# Editing a nanobody against an aldehyde-activating protein

The target was an aldehyde-activating protein, of which the sequence shown may represent a single domain. The site comprised a short helix and an exposed strand, together with neighbouring loops and a second strand. The binder was a 124-residue nanobody (VHH).

Target sequence: MKTYQGSCHCGSIRFSFTSPLIDQGLRCNCSLCKRKGAIMSSFTLAPEELTIEVTGDALSTYSFGKDIAEHNFCNQCGIYTFHSTLRKPGHYRVNLGCVDDINSAQLPFEVFDGASL

Starting nanobody: QVQLQESGGGLVQAGGSLKLSCTASGLTSNLVYLGWFRQIARKKREFVASIRGSNGRLNYLDSVKGRFIISRDDAKNTLYLQMNSLKPEDTAVYYCAALLWVRDGDKYILMIYWGQGTQVTVSS

This is the structural model for those sequences.
Amino acid sequence: MKTYQGSCHCGSIRFSFTSPLIDQGLRCNCSLCKRKGAIMSSFTLAPEELTIEVTGDALSTYSFGKDIAEHNFCNQCGIYTFHSTLRKPGHYRVNLGCVDDINSAQLPFEVFDGASL
Amino acid sequence: QVQLQESGGGLVQAGGSLKLSCTASGLTSNLVYLGWFRQIARKKREFVASIRGSNGRLNYLDSVKGRFIISRDDAKNTLYLQMNSLKPEDTAVYYCAALLWVRDGDKYILMIYWGQGTQVTVSS
């Protein structure tokens, strides 16, 4: 188990979590995920596994369609940070591009077929 | 300070019903979800049902849809779980949970709070 630290670019949203070593990520091909371009954690974090701190009102949320997920981004710098799912309240996937110790540009990934949902 | 206390657990035969209650204190307008989780021994807690704080939307674990009904009485600060058509696989410790943003100075921290749990045992 390793403790990871992450943030948006401006630092207004910070998070930390504990997980097994991250050696791959997850992309989704649905309309939102195609546009955000982020490599996400391949696992969800339970509420007790993740700490999130937000300075002021910097965290904004977007949802669409069936409202399957709540997408969180920093409204100061625009960076997509993490999302939660409707089916597991309080459980999050994190944007690995926000994680300090991960070179997401060179990280292997799997593709989830979200477009067929 | 957020405090949650469950009650209403017990032993029931398969096909029977139970209604769980959770009294809550210290909840704020920054509530994200209020809900029920369950834990079978040596497994991680499993989501069962929730009420979204912002709009009251209900969500259920697929295996309990149509059998369990979550509800909330804001006047009594009480969350309920009506469990019908109980099966032996529903046997677990059931926890009330609150997920909310807690202010700490100029920051907000996402916190989850748990009750002590109530045992539900469904015999065949």

Residues are numbered sequentially along each chain, not by an antibody convention. Nothing was measured experimentally: all structures and binding effects are computational predictions.

In the starting model, the binder's CDR3 ran along the target strand from I52 to G56, pairing backbone to backbone. Binder residues from CDR1, CDR2 and the framework gathered around the target's L86–G90 loop. Each step applied edits to the current lead, initially the starting nanobody, and was compared with it.

## Step 1: Y33→F and Y108→P

With Y33→F in CDR1 and Y108→P in CDR3, predicted binding was far weaker. Binder Y33 had rested on target P89, and binder Y108 had formed a backbone hydrogen bond with target V54. The variant could not be placed reliably, so its contacts were unknown. Proline lacks an amide hydrogen and restricts the backbone, making disrupted strand pairing a plausible cause, although the edits were not separated. Neither was kept.

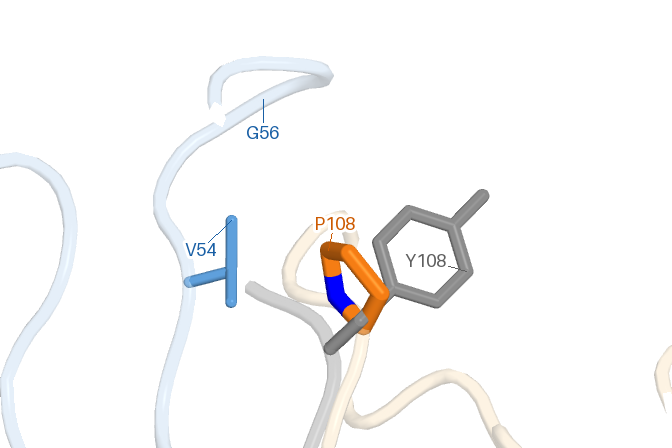
Binder edit Y108→P near target V54 and G56, with the old side chain in gray, the new one in orange and target residues in blue. These views use one predicted model apiece and draw its polar contacts as dashes; the text follows the consensus of the predictions, so the two can differ.

## Step 2: R52→Y and I109→L

R52→Y in CDR2 and I109→L in CDR3 gave a poorer predicted binder. Binder R52 had formed a salt bridge with target E70, whereas the uncharged tyrosine lay against target L86. The leucine packed on target E53, which isoleucine had only grazed, and binder R57 lost its hydrogen bond to the backbone of target K66. The added packing may not have offset the changes around CDR2. The current lead stood.

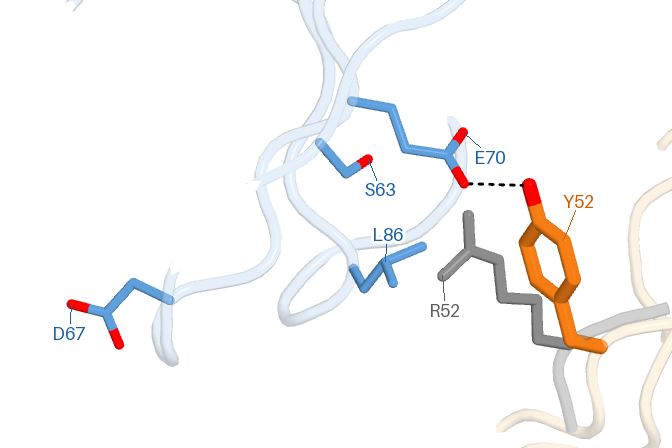
Binder edit R52→Y with target S63, D67, E70 and L86.

## Step 3: S50→R and K107→N

The variant carrying S50→R in CDR2 and K107→N in CDR3 was expected to be a much weaker binder. Binder S50 had sat against target P89, and binder K107 had paired with the charge of target E53. No dependable binding arrangement emerged. A long, charged arginine may have been hard to fit beside the proline, but the lysine's charge was removed at the same time. Both edits were dropped.

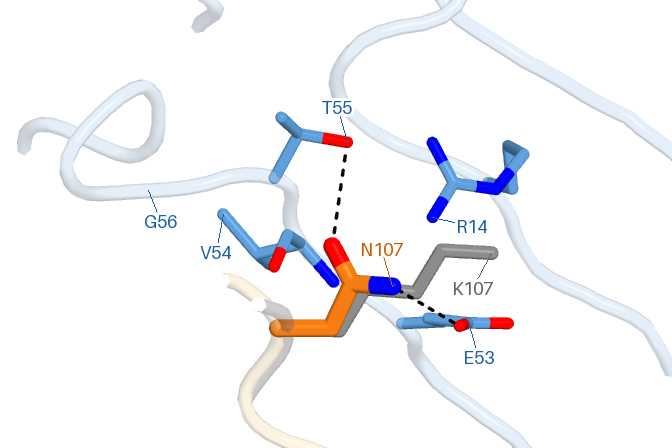
Binder edit K107→N with target R14, E53, V54, T55 and G56.

## Step 4: Y33→K and L110→A

Predicted binding fell sharply with Y33→K in CDR1 and L110→A in CDR3. The binder gave up the ring that had covered target P89 and the leucine that had packed on target I52 and Y92, and its position became uncertain. Lysine offers no flat face to a proline, and alanine has little reach, so either could have undermined the interface. The current lead was unchanged.

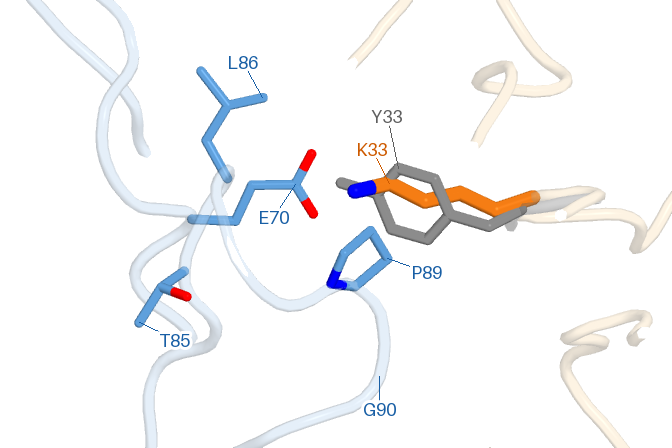
Binder edit Y33→K, with the variant laid onto the earlier design's pose, near target E70, T85, L86, P89 and G90.

## Step 5: R52→S and W101→E

R52→S in CDR2 together with W101→E in CDR3 left predicted binding about the same. Binder R52 had engaged target E70, and binder W101 had covered the hydrophobic target residues I52, V54 and L59. Neither replacement made a lasting contact. The binder shifted, bringing its F37 onto target P47 and its K107 against target E53 and T55, while other contacts, including binder Y33 on target P89, disappeared. The contacts did not readily explain why so much loss was tolerated. The edits were not adopted.

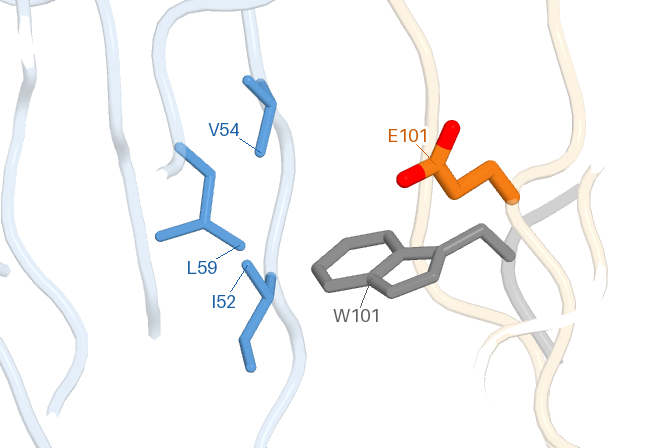
Binder edit W101→E with target I52, V54 and L59.

## Step 6: Y108→F and I109→Y

Two adjacent CDR3 edits, Y108→F and I109→Y, produced a comparable predicted binder. Binder F108 preserved the backbone bond with target V54 and added packing on target G56. Binder Y109 reached target E53 with both packing and a hydrogen bond. Elsewhere, binder K107 gained a hydrogen bond to target T55, but binder R57 lost its salt bridge with target D67. The strand appeared to accept these rings without net benefit, and the current lead remained.

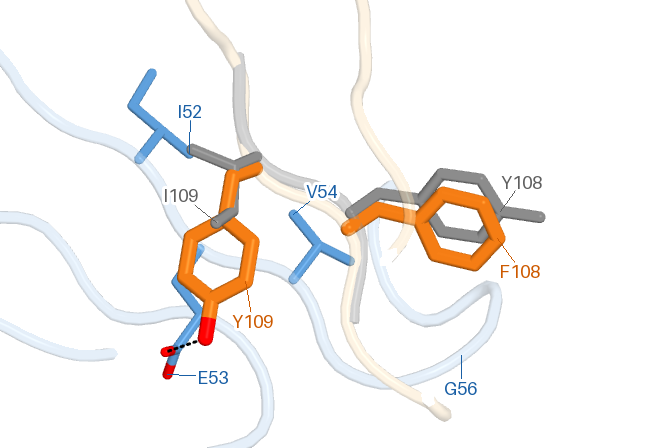
Binder edits Y108→F and I109→Y with target I52, E53, V54 and G56.

## Step 7: R52→Y and K107→N

When R52→Y was combined with K107→N, predicted binding was weaker. Binder Y52 packed on target L86 and P89 in place of the salt bridge with target E70. Binder N107 replaced the salt bridge with target E53 by packing on that residue and hydrogen bonding to target R14 and T55. Binder R57 lost its links to target K66 and D67. Since serine had been tolerated at binder position 52, tyrosine's bulk seemed a likelier problem than the missing charge. Neither edit was retained.

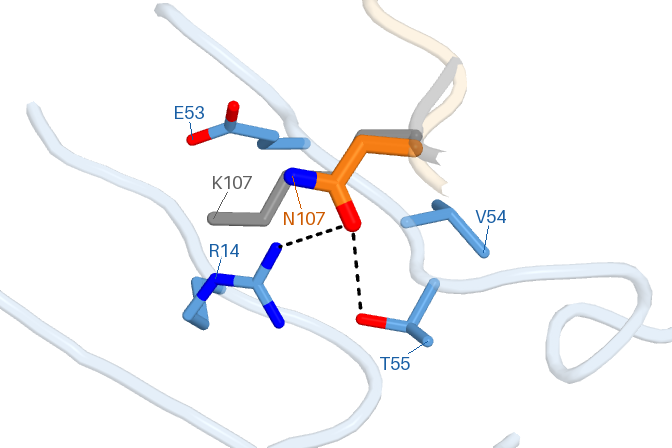
Binder edit K107→N with target R14, E53, V54 and T55.

## Step 8: D106→N and L110→D

D106→N and L110→D, both in CDR3, made a far poorer predicted binder. The original residues had formed backbone bonds with target G56 and I52, respectively, and the variant had no trustworthy placement. An aspartate at binder position 110 would put a negative charge against target I52 and Y92, close to an already acidic helix. That was a plausible cost, though D106→N could have contributed. Both were discarded.

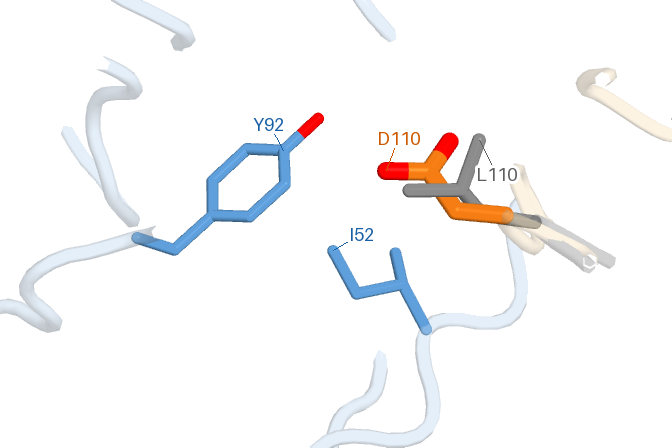
Binder edit L110→D, with the variant laid onto the earlier design's pose, near target I52 and Y92.

## Step 9: R57→I and K107→I

Predicted binding was essentially unchanged by R57→I in CDR2 and K107→I in CDR3. The binder lost its salt bridges with target D67 and E53 and its hydrogen bond to target K66. Both isoleucines only brushed the surface, while binder Y108 gained packing on target G56. These charge pairs therefore seemed dispensable, perhaps because water competes well for exposed charges. The current lead stayed in place.

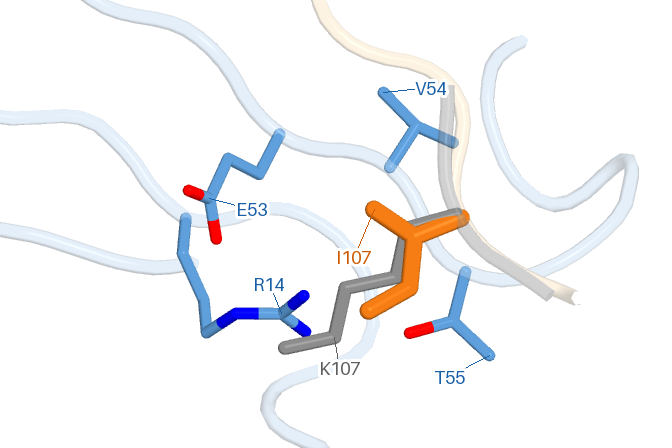
Binder edit K107→I with target R14, E53, V54 and T55.

## Step 10: Y33→F and L110→N

With Y33→F in CDR1 and L110→N in CDR3, the nanobody was expected to be a stronger binder. Binder F33 still rested on target P89. Binder N110 gave up leucine's packing on target Y92, but kept the packing and backbone pairing with target I52 and added side-chain hydrogen bonds to the backbone of target L50 and I52. Binder I112 gained contact with target E48, while binder R57 lost its polar contacts.

A neutral amide can both donate and accept hydrogen bonds, which may suit an exposed strand edge better than alanine or aspartate. Tolerance of F33 also pointed to proline as the problem in step 1. Both edits entered the current lead.

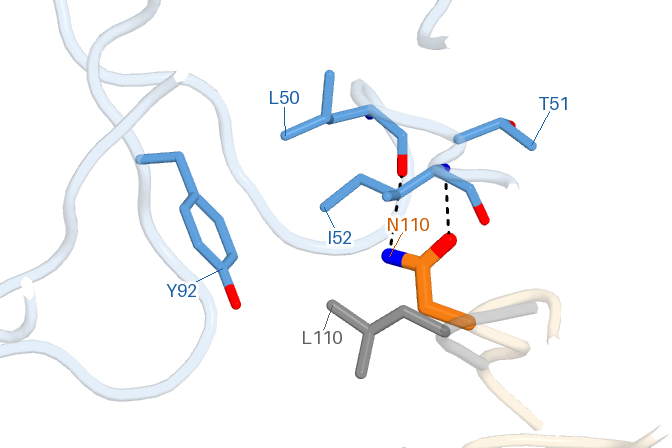
Binder edit L110→N with target L50, T51, I52 and Y92.

## Step 11: N30→R and N110→L

N30→R in CDR1 and the reversion N110→L weakened predicted binding. Binder position 30 had no persistent target contact with either residue. Leucine regained packing on target Y92 but lost the side-chain hydrogen bonds to target L50 and I52, and the salt bridge between binder K44 and target E49 vanished. This supported a role for N110, although an indirect effect of R30 could not be excluded. The current lead was retained.

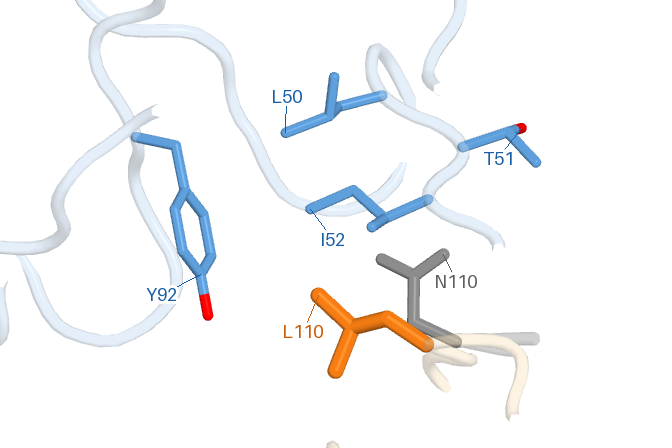
Binder edit N110→L with target L50, T51, I52 and Y92.

## Step 12: F33→R and N110→L

Pairing F33→R with N110→L yielded a much poorer predicted binder. Binder R33 formed a salt bridge with target E70 instead of packing on target P89, and binder R52 lost contact with target L86. Binder L110 again held target I52 without the amide's hydrogen bonds. The drop exceeded that in step 11, which shared the reversion, suggesting that a charge pair could not replace the ring on the proline. Neither edit was carried forward.

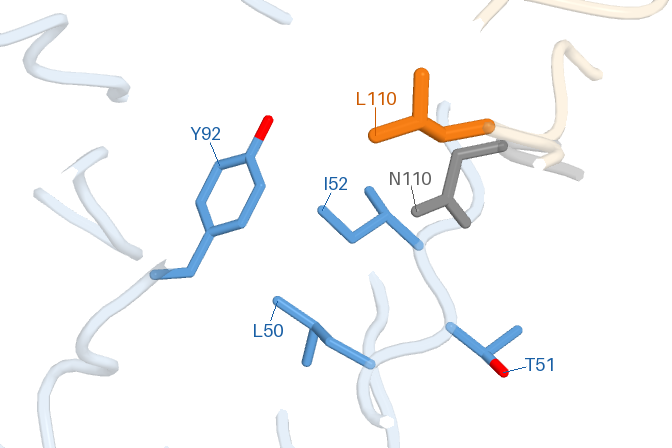
Binder edit N110→L with target L50, T51, I52 and Y92.

## Step 13: S50→V and Y108→W

S50→V in CDR2 and Y108→W in CDR3 made no appreciable difference to predicted binding. Binder V50 packed on target P89, which serine had only skimmed in the current lead. Binder W108 maintained the backbone bond with target V54 and added no contact, consistent with a position that worked mainly through its main chain. The edits were set aside.

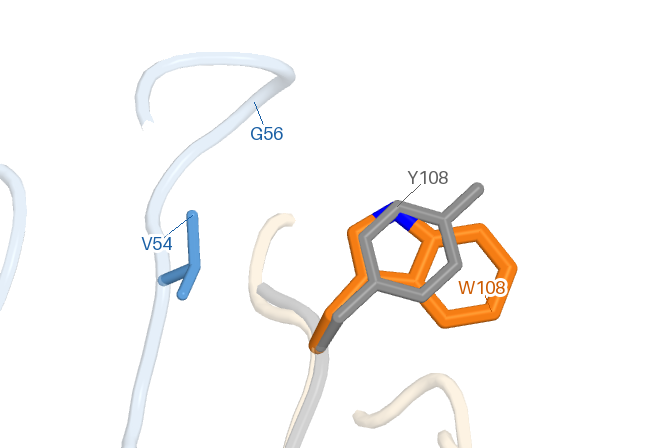
Binder edit Y108→W with target V54 and G56.

## Step 14: F33→D and N110→M

After F33→D and N110→M, predicted binding was far weaker. Binder D33 made only marginal contact with target P89 and G90. Binder M110 kept the backbone pairing and packed on target I52 and Y92, but could not reproduce asparagine's hydrogen bonds. Binder I112 also lost contact with target E48. Removing both the ring and the amide again appeared costly, and the current lead stood.

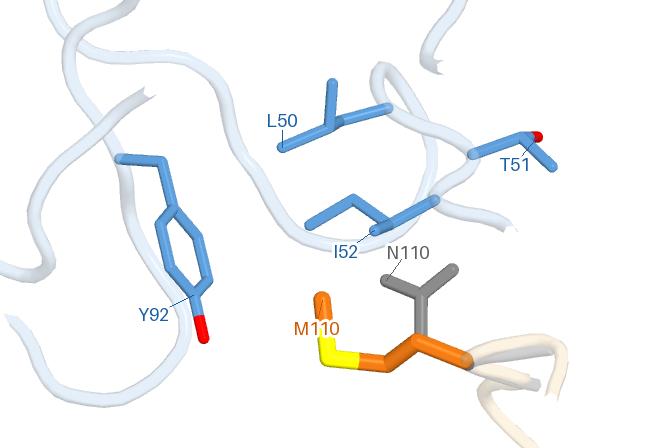
Binder edit N110→M with target L50, T51, I52 and Y92.

## Step 15: R52→N and Y108→W

R52→N in CDR2 with Y108→W in CDR3 gave a better predicted binder. Binder N52 made no stable contact, abandoning arginine's salt bridge with target E70 and its packing on target L86. Binder W108 simply kept the backbone bond with target V54. The contacts did not explain the gain. Step 13 hinted that the smaller residue at binder position 52 mattered more than the tryptophan, but neither edit was tested alone. Both joined the current lead.

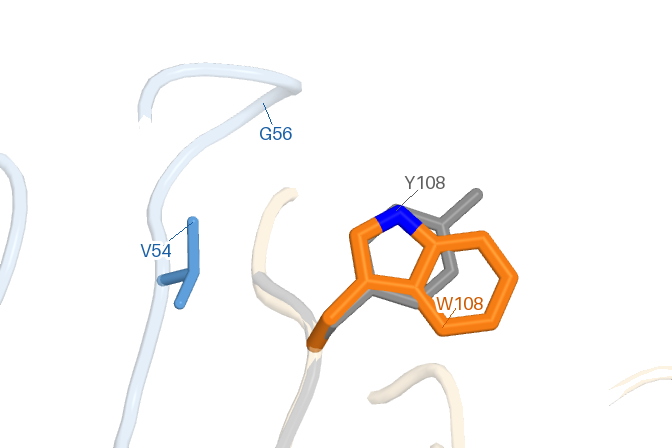
Binder edit Y108→W with target V54 and G56.

## Step 16: S29→D and L99→F

Predicted binding was stronger with S29→D in CDR1 and L99→F in CDR3. Binder position 29 had no sustained target contact before or after. Binder L99 had scarcely reached target G90, whereas F99 packed on both G90 and P47 of the target. Binder N110 also gained packing on target T51 and recovered its hydrogen bond to the backbone of target L50. The larger ring plausibly filled space between helix and loop, though D29 may have acted indirectly. Both edits were kept.

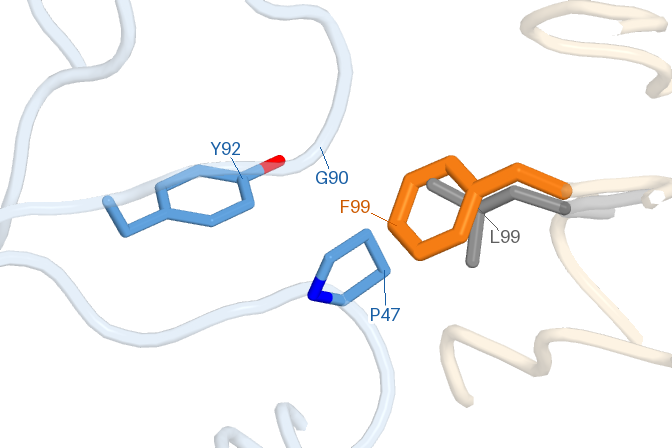
Binder edit L99→F with target P47, G90 and Y92.

## The resulting design

The design from step 16 was the best overall, carrying S29→D, Y33→F, R52→N, L99→F, Y108→W and L110→N. It was expected to be a much stronger binder than the starting nanobody, although its modelled interface was only moderately certain.

Final nanobody: QVQLQESGGGLVQAGGSLKLSCTASGLTDNLVFLGWFRQIARKKREFVASINGSNGRLNYLDSVKGRFIISRDDAKNTLYLQMNSLKPEDTAVYYCAAFLWVRDGDKWINMIYWGQGTQVTVSS

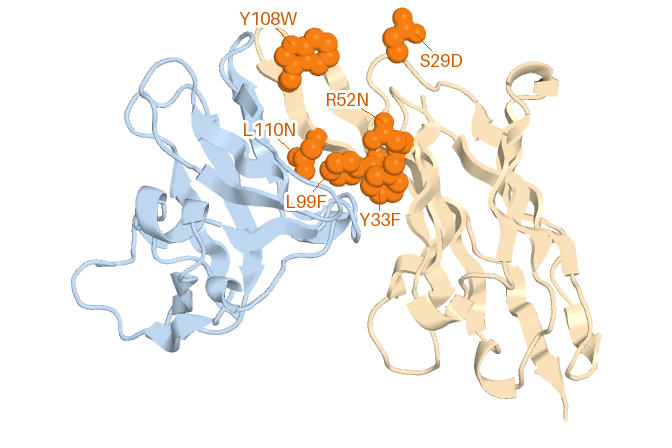
The final complex, with the target in pale blue, the binder in pale orange and side chains that differ from the start as orange spheres.

## What the predictions favored

The predictions favored a CDR3 that paired with the target's exposed strand, through backbone bonds from binder positions 106, 108 and 110 to target G56, V54 and I52. At binder position 110, a neutral amide able to bond to the target backbone was preferred, and variants with leucine, methionine, alanine or aspartate fared worse. Binder position 108 accepted tyrosine, phenylalanine or tryptophan, while proline appeared unsuitable.

Aromatic rings on the target's prolines formed the other main feature: binder F33 and F47 on target P89, and binder F37 and F99 on target P47. Every variant with a charge at binder position 33 was a far poorer predicted binder, as was the one with arginine at position 50, though each carried a second edit. Binder W101 covered target I52, V54 and L59, but was not shown to be essential.

Salt bridges from binder positions 52, 57 and 107 appeared less important, and position 52 did better with a small polar residue than with tyrosine. Overall, the predictions favored preserving strand pairing and aromatic packing, and avoiding charged side chains against target P89 or I52.